# Substitutions in a minibinder against a MobA-like NTP transferase domain

The binder covered a surface formed by a lysine- and threonine-bearing loop and neighboring helices of a MobA-like NTP transferase domain-containing protein from Flavobacteriaceae. All structures and binding outcomes here are computed predictions, with no affinity measurements behind them.

Target sequence: MKKTAILILAAGKSSRMGSTKQLLSYKKTTLLGWAIEQAKQSKANTVFCVLGANSEIIEKSIENYLVETIYNVDYNNGLSTSIIAGINHLKDKNFDSVLIMLADQPNVTTDYLNQLIITSEENNSKIVVSNYGNKMGVPVLFPRQYFNKLINLKGDNGAKDFLKMHLSEIIKMSTFNLIDIDTREDYKNLVK

Starting binder, 63 residues: DDEEEELFDEVFDFLARKPGETLLHSKFYDAVESYFEENDLEDEDFEEFVGELYIAYLEERLN

The two are predicted to dock like this:
């Protein structure tokens, strides 16, 4: 059986919202708590959270989930640094793949995560990405052979430029309603 | 806004002054909801109110 790790990226500051986005209330838990619940119910073997900004308070808010946290000291230097920190932590732990997701996409469900994992298992050598029509992005699953390439990522785009260089190695999943919570208006629309 | 701030401080003082373990979000949410019901209070932005209150609550409990 293939072993899959989920890496929830939750290290960023919430500068556009004026508050700690990961702790916003949703479904009687927090946005990060909801993401953890979806990930833990999935077919993945282990869930990790990459923290950075406000890590002490965020860790306190999720301690009941008993998920392993990874502190990214370089969180101010872009999303790729959180991916690198996560991959460096899990690369010696015998995972066959990593599924990278954000804490601010509340419509990413257990069923969607399972579709990524199953698709990867059926296509053992290919990356599985979320396709937004005009761009590819997270959630994204990388087989283990890409881990060493991922630790060399640069900038705020995370894996985006990497994916463009590997198009023939990618399977795209359709995404219709996967939204990011980036502004107070996004959040108000989510919880109305 | 002065009324919203006063409400925020009132509910915070009520919950933060209770001794014991720090509440998980679900319990905290229920406590705020019960306080609103018992005092005939409403807030059109209840989810945002609870979220901001929880952040302040956790900050208080860390120190």
């Amino acid at each position: 059986m293939k072993k899959t790790a989920i890496l929830i990226l939750a290290a960023g500051k919430s500068s556009r919202m004026g508050s700690t986005k990961q702790l916003l209330s949703y479904k009687k838990t927090t946005l990060l708590g909801w993401a953890i619940e979806q990930a833990k119910q999935s077919k993945a073997n282990t869930v990790f959270c990459v923290l950075g900004a406000n890590s002490e308070i965020i860790e306190k808010s999720i301690e009941n989930y008993l998920v392993e946290t990874i502190y990214n000291v370089d969180y101010n230097n872009g999303l790729s640094t959180s991916i690198i920190a996560g991959i460096n932590h899990l690369k010696d732990k015998n995972f066959d793949s990593v599924l990278i997701m954000l804490a601010d996409q509340p419509n990413v469900t257990t069923d969607y995560l399972n579709q990524l994992i199953i698709t990867s298992e059926e296509n053992n050598s290919k990356i599985v990405v979320s396709n937004y029509g005009n761009k590819m992005g997270v959630p994204v699953l990388f087989p283990r052979q890409y881990f060493n390439k991922l630790i060399n990522l640069k900038g705020d785009n995370g894996a985006k430029d990497f994916l463009k260089m590997h198009l023939s190695e990618i399977i795209k999943m359709s995404t219709f309603n996967l939204i990011d919570i980036d502004t107070r208006e996004d959040y108000k629309n989510l919880v109305k | 806004d002065d009324e919203e701030e006063e409400l925020f401080d009132e509910v915070f003082d009520f919950l933060a002054r209770k001794p014991g373990e720090t509440l998980l979000h679900s319990k905290f949410y229920d406590a705020v909801e019960s306080y609103f019901e018992e005092n005939d209070l409403e807030d059109e932005d209840f989810e945002e109110f609870v979220g901001e209150l929880y952040i302040a609550y956790l900050e208080e409990r860390l120190n």

Each candidate was made from, and compared with, the baseline, meaning the best design up to that point. Substitutions always refer to the binder.

## The edges of the interface

S26Y replaced a helix 2 serine that only grazed target K28. The predicted effect was neutral, and the baseline stood. The tyrosine also barely reached K28, so its ring apparently added little.

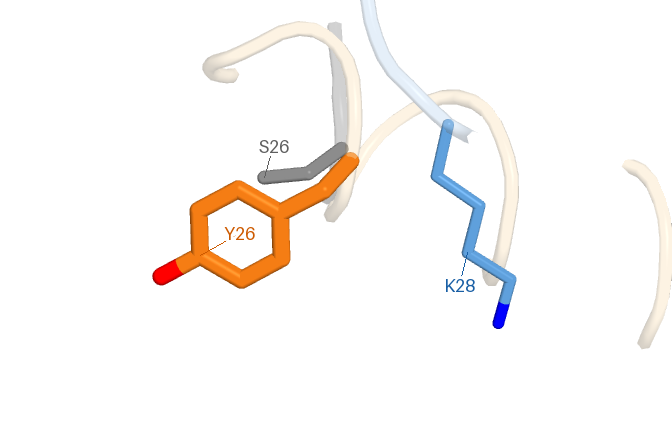
S26Y beside target K28, with the old side chain in gray, the new one in orange and target residues in blue. In every panel, a dashed line is a polar contact in that particular model; some don't hold up in repeat predictions, and the text doesn't count them.

D9N removed a charge from helix 1, at a position without steady target contact. This had no appreciable predicted effect and was not kept. The asparagine likewise stayed clear of the target.

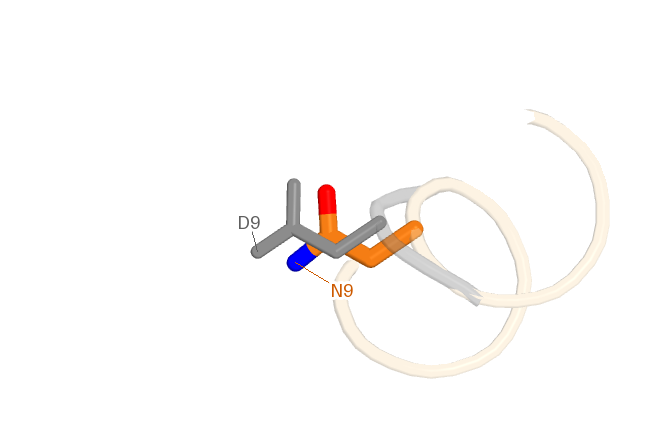
D9N, with no target residue near enough to be drawn.

E59N shortened a helix 3 side chain that lightly touched target I57. The prediction was essentially unchanged, so E59 remained. The asparagine packed against I57, but this contact seemed to count for little.

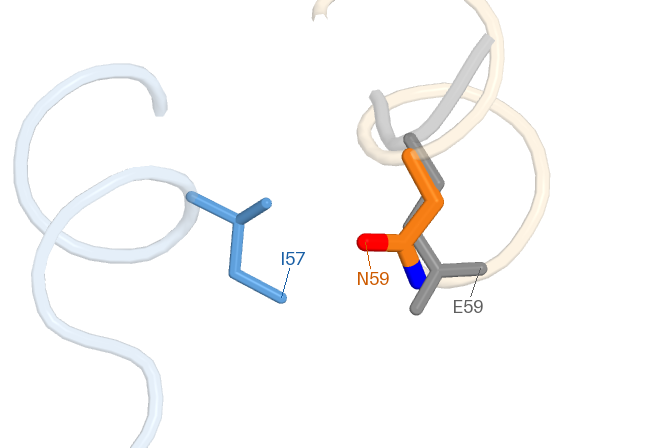
E59N beside target I57.

## Helix 3 and the loop before helix 2

E47R reversed the charge of a helix 3 glutamate that hydrogen-bonded to target S25 and packed against V191. The predicted effect was negative, and the candidate was dropped. No reliable binding pose emerged. Arginine probably could not replace the carboxylate as a hydrogen-bond acceptor, and nearby target lysines may have repelled it.

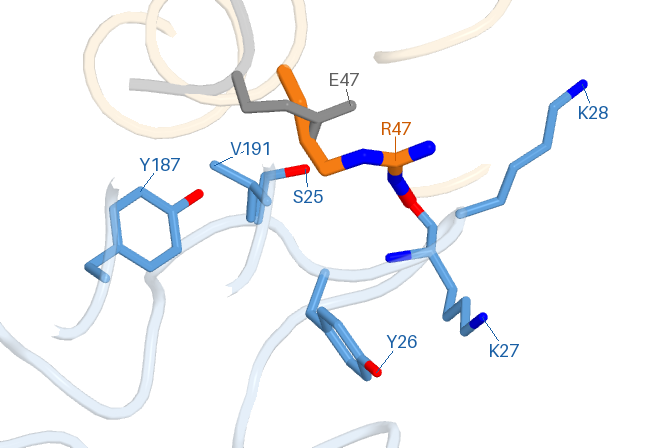
E47R among target S25, Y26, K27, K28, Y187 and V191.

L24T altered a loop leucine that rested against target N64. With a positive predicted effect, it became the baseline. Threonine kept the N64 contact, while binder S26 gained a backbone-to-backbone hydrogen bond with target K28 and binder E59 packed against target I57. A smaller, polar residue may have suited the asparagine and let the loop settle.

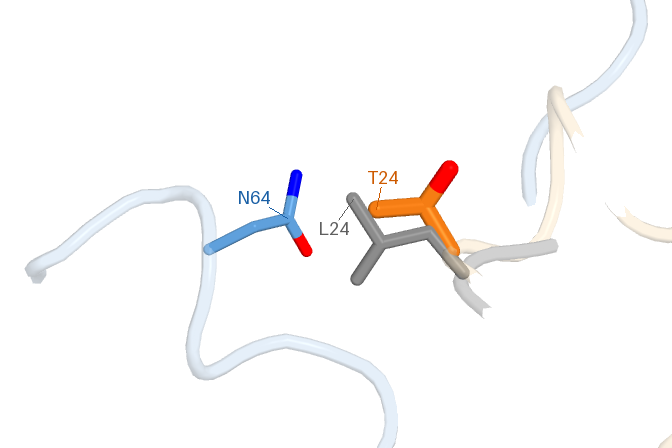
L24T beside target N64.

G51S added a side chain in helix 3, where glycine barely met target L23 and S25. The predicted effect was again positive, and S51 was carried forward. Serine packed against target L24 and hydrogen-bonded to Y187 and the S25 backbone. Binder Y54 gained packing on target T30 and S61, and binder L58 on target L23, although the two contacts gained with L24T lapsed. The hydroxyl probably filled a small polar gap between the target's loop and helix.

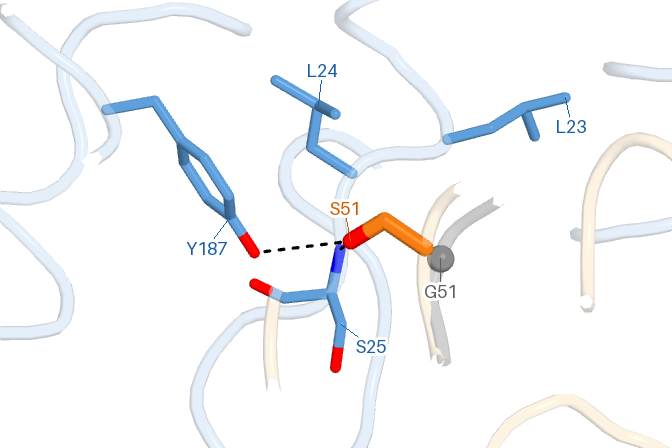
G51S among target L23, L24, S25 and Y187.

E47W put a large aromatic in place of the glutamate contacting target S25 and V191. Its predicted effect was negative, so E47 stayed. Tryptophan packed against target S25, Y26, K27 and V191 but lacked the glutamate's hydrogen bond. Broader packing, even with new hydrogen bonds from binder H25, apparently could not compensate.

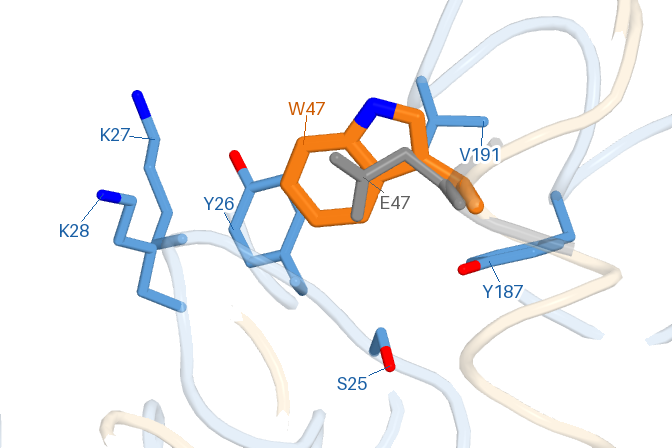
E47W among target S25, Y26, K27, K28, Y187 and V191.

## Charged contacts and helical packing

T22S+D30N+E48L changed three contacts together. Binder T22 had packed against target K60, D30 had formed a salt bridge with target K28, and E48 had paired with target R184 while packing against Y187 and K188. The net predicted effect was neutral, and none was retained. S22 barely reached K60, N30 hydrogen-bonded to K28, and L48 kept only the Y187 contact. Both salt bridges may have been dispensable, although small gains elsewhere could have masked their loss.

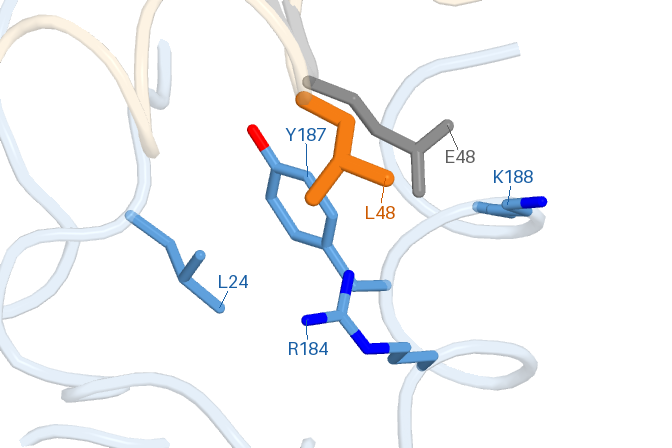
E48L among target L24, R184, Y187 and K188.

L58I reshaped a helix 3 side chain lying against target L23, I57 and S61. The predicted effect was negligible, leaving the baseline in place. Isoleucine packed against I57 and K60 instead, suggesting that this patch tolerated either hydrophobic shape.

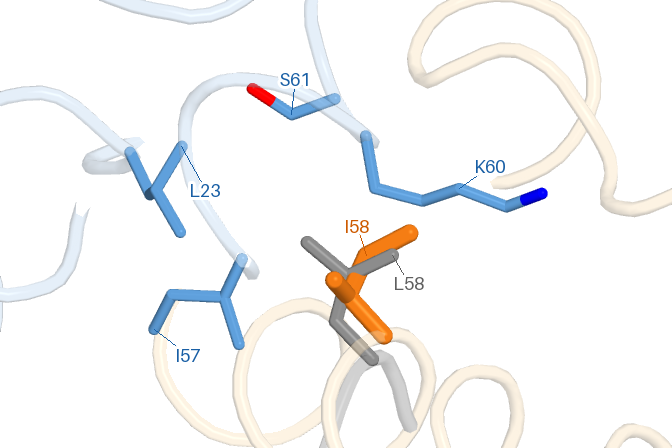
L58I among target L23, I57, K60 and S61.

Y29R replaced a helix 2 tyrosine that packed against target K28. No clear predicted effect followed, and Y29 was kept. Arginine put a like charge near K28, and binder D30 lost its salt bridge to that lysine. Binder H25 exchanged its K28 contacts for hydrogen bonds to target S25 and the T29 backbone, which may have offset the cost.

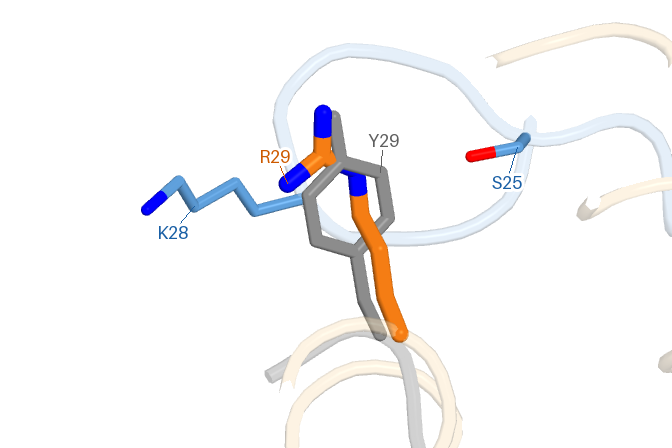
Y29R beside target S25 and K28.

E52Y exchanged a helix 3 glutamate that formed a salt bridge with target R184. This candidate was neutral in the prediction and was set aside. Tyrosine only brushed target S19 and R184, so the salt bridge had probably contributed little.

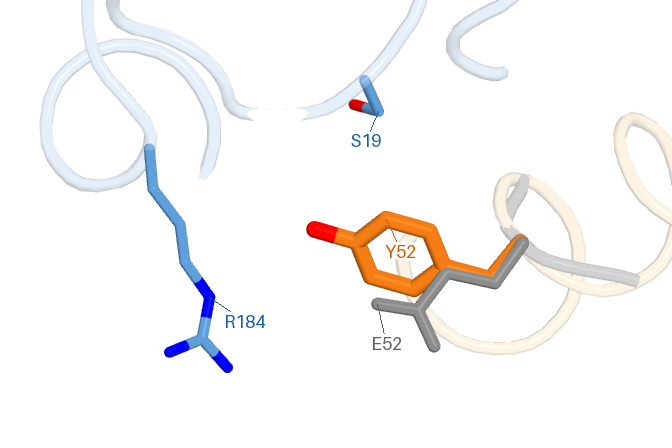
E52Y beside target S19 and R184.

## Helix 2 and the target loop

S26Y was tested again, now alongside T24 and S51, where the serine still barely contacted target K28. The predicted effect was positive, and Y26 joined the baseline. It packed against target K28, T29 and E37, hydrogen-bonded to E37, and made a backbone-to-backbone hydrogen bond with K28. The intervening substitutions may have positioned helix 2 so that the ring could reach E37, which it had not done before.

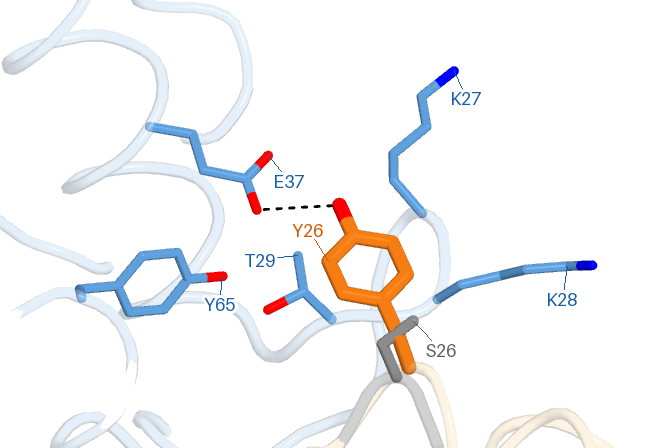
S26Y among target K27, K28, T29, E37 and Y65.

E47F placed a nonpolar ring where glutamate bonded to target S25 and touched V191. Here the predicted effect was strongly negative, and the candidate was discarded. Phenylalanine retained only the V191 packing. Like arginine and tryptophan, it was bulkier than glutamate and lacked a carboxylate, either of which could explain the decline.

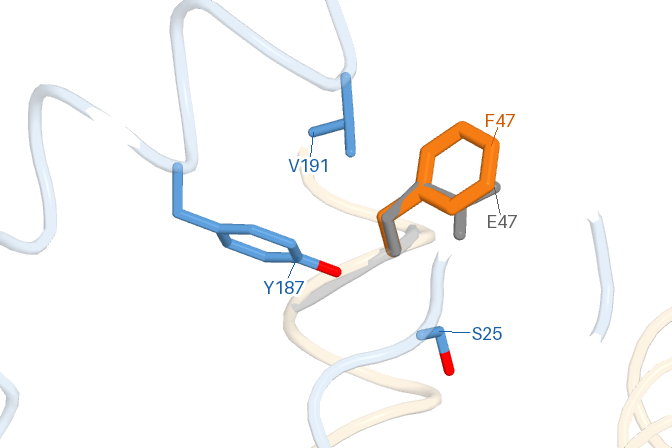
E47F among target S25, Y187 and V191.

## Outlying positions and the main contact face

A16M+K18L+R61K changed residues in helix 1, the following loop and helix 3, none in steady contact with the target. Together they had a positive predicted effect, and all were adopted. The new residues also made no steady contact, although binder L62 gained packing against target K60. The contacts did not clearly explain the result, and no single substitution could be credited.

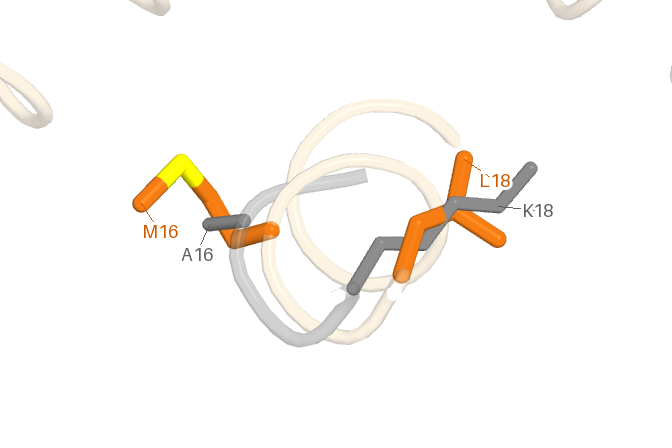
A16M and K18L, with no target residue near enough to be drawn.

L58E introduced a charge where leucine packed against target L23 and S61. The predicted effect was negative, so leucine remained. Glutamate touched only I57, and binder L62 lost its contact with target K60. Since isoleucine had been tolerated despite also leaving L23 and S61, the likelier cause was a carboxylate on a largely nonpolar patch.

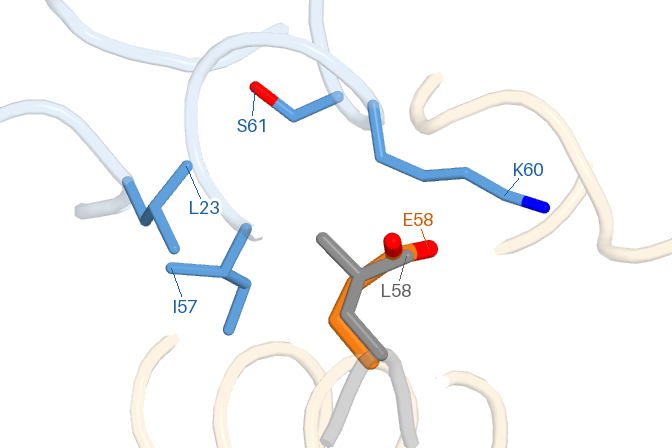
L58E among target L23, I57, K60 and S61.

H25F replaced a helix 2 histidine that packed against target S25, K28, T29 and T30 and hydrogen-bonded to the K28 backbone. A negative predicted effect left the baseline unchanged. Phenylalanine preserved the packing but could not form the hydrogen bond, and binder Y26 lost its contacts with target T29 and E37. The histidine's polar ring probably helped align helix 2 on the loop.

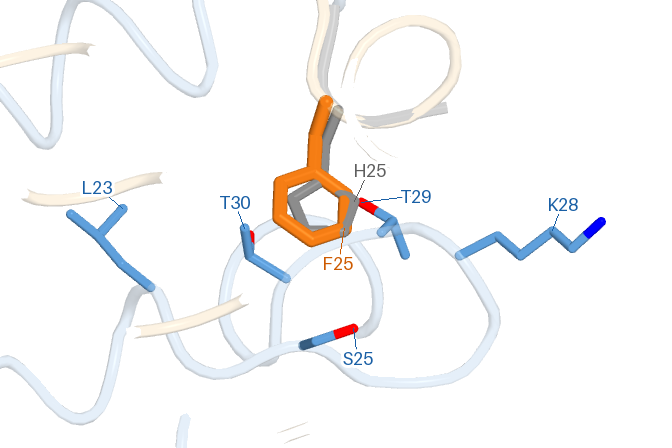
H25F among target L23, S25, K28, T29 and T30.

## The final complex

The best design carried A16M+K18L+L24T+S26Y+G51S+R61K. Its predicted binding was far better than that of the starting binder, and its interface was modelled with confidence.

Final sequence: DDEEEELFDEVFDFLMRLPGETLTHYKFYDAVESYFEENDLEDEDFEEFVSELYIAYLEEKLN

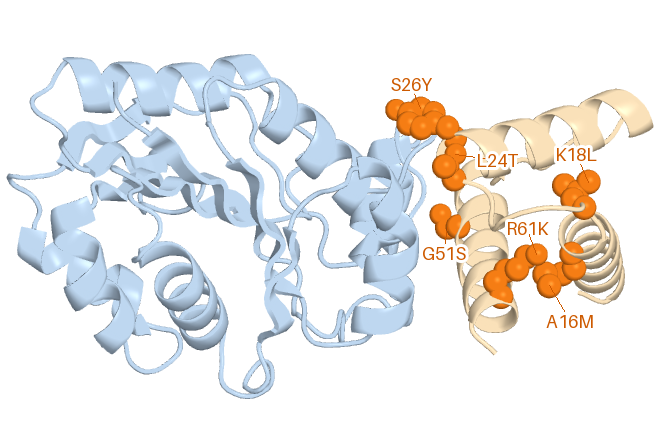
The whole final complex, with the target in pale blue, the binder in pale orange and side chains that differ from the start as orange spheres.

## What the target asks of a binder

The predictions favored well-placed hydrogen bonds to the target loop from S25 to T30. On the binder, that meant glutamate at 47 for target S25, histidine at 25 for the target K28 backbone, and serine at 51 to link the target S25 backbone with Y187. Threonine was preferred to leucine at binder position 24, beside target N64. Tyrosine at 26 reached target E37, but helped only once T24 and S51 were present.

Along helix 3, the predictions favored a hydrophobic residue at 58, either leucine or isoleucine. Binder Y54, I55 and L62 extended this packing in the model but were never varied. Salt bridges from binder positions 30, 48 and 52 appeared less important.

The substitutions to avoid, according to the predictions, were arginine or a bulky aromatic at 47, phenylalanine at 25 and glutamate at 58.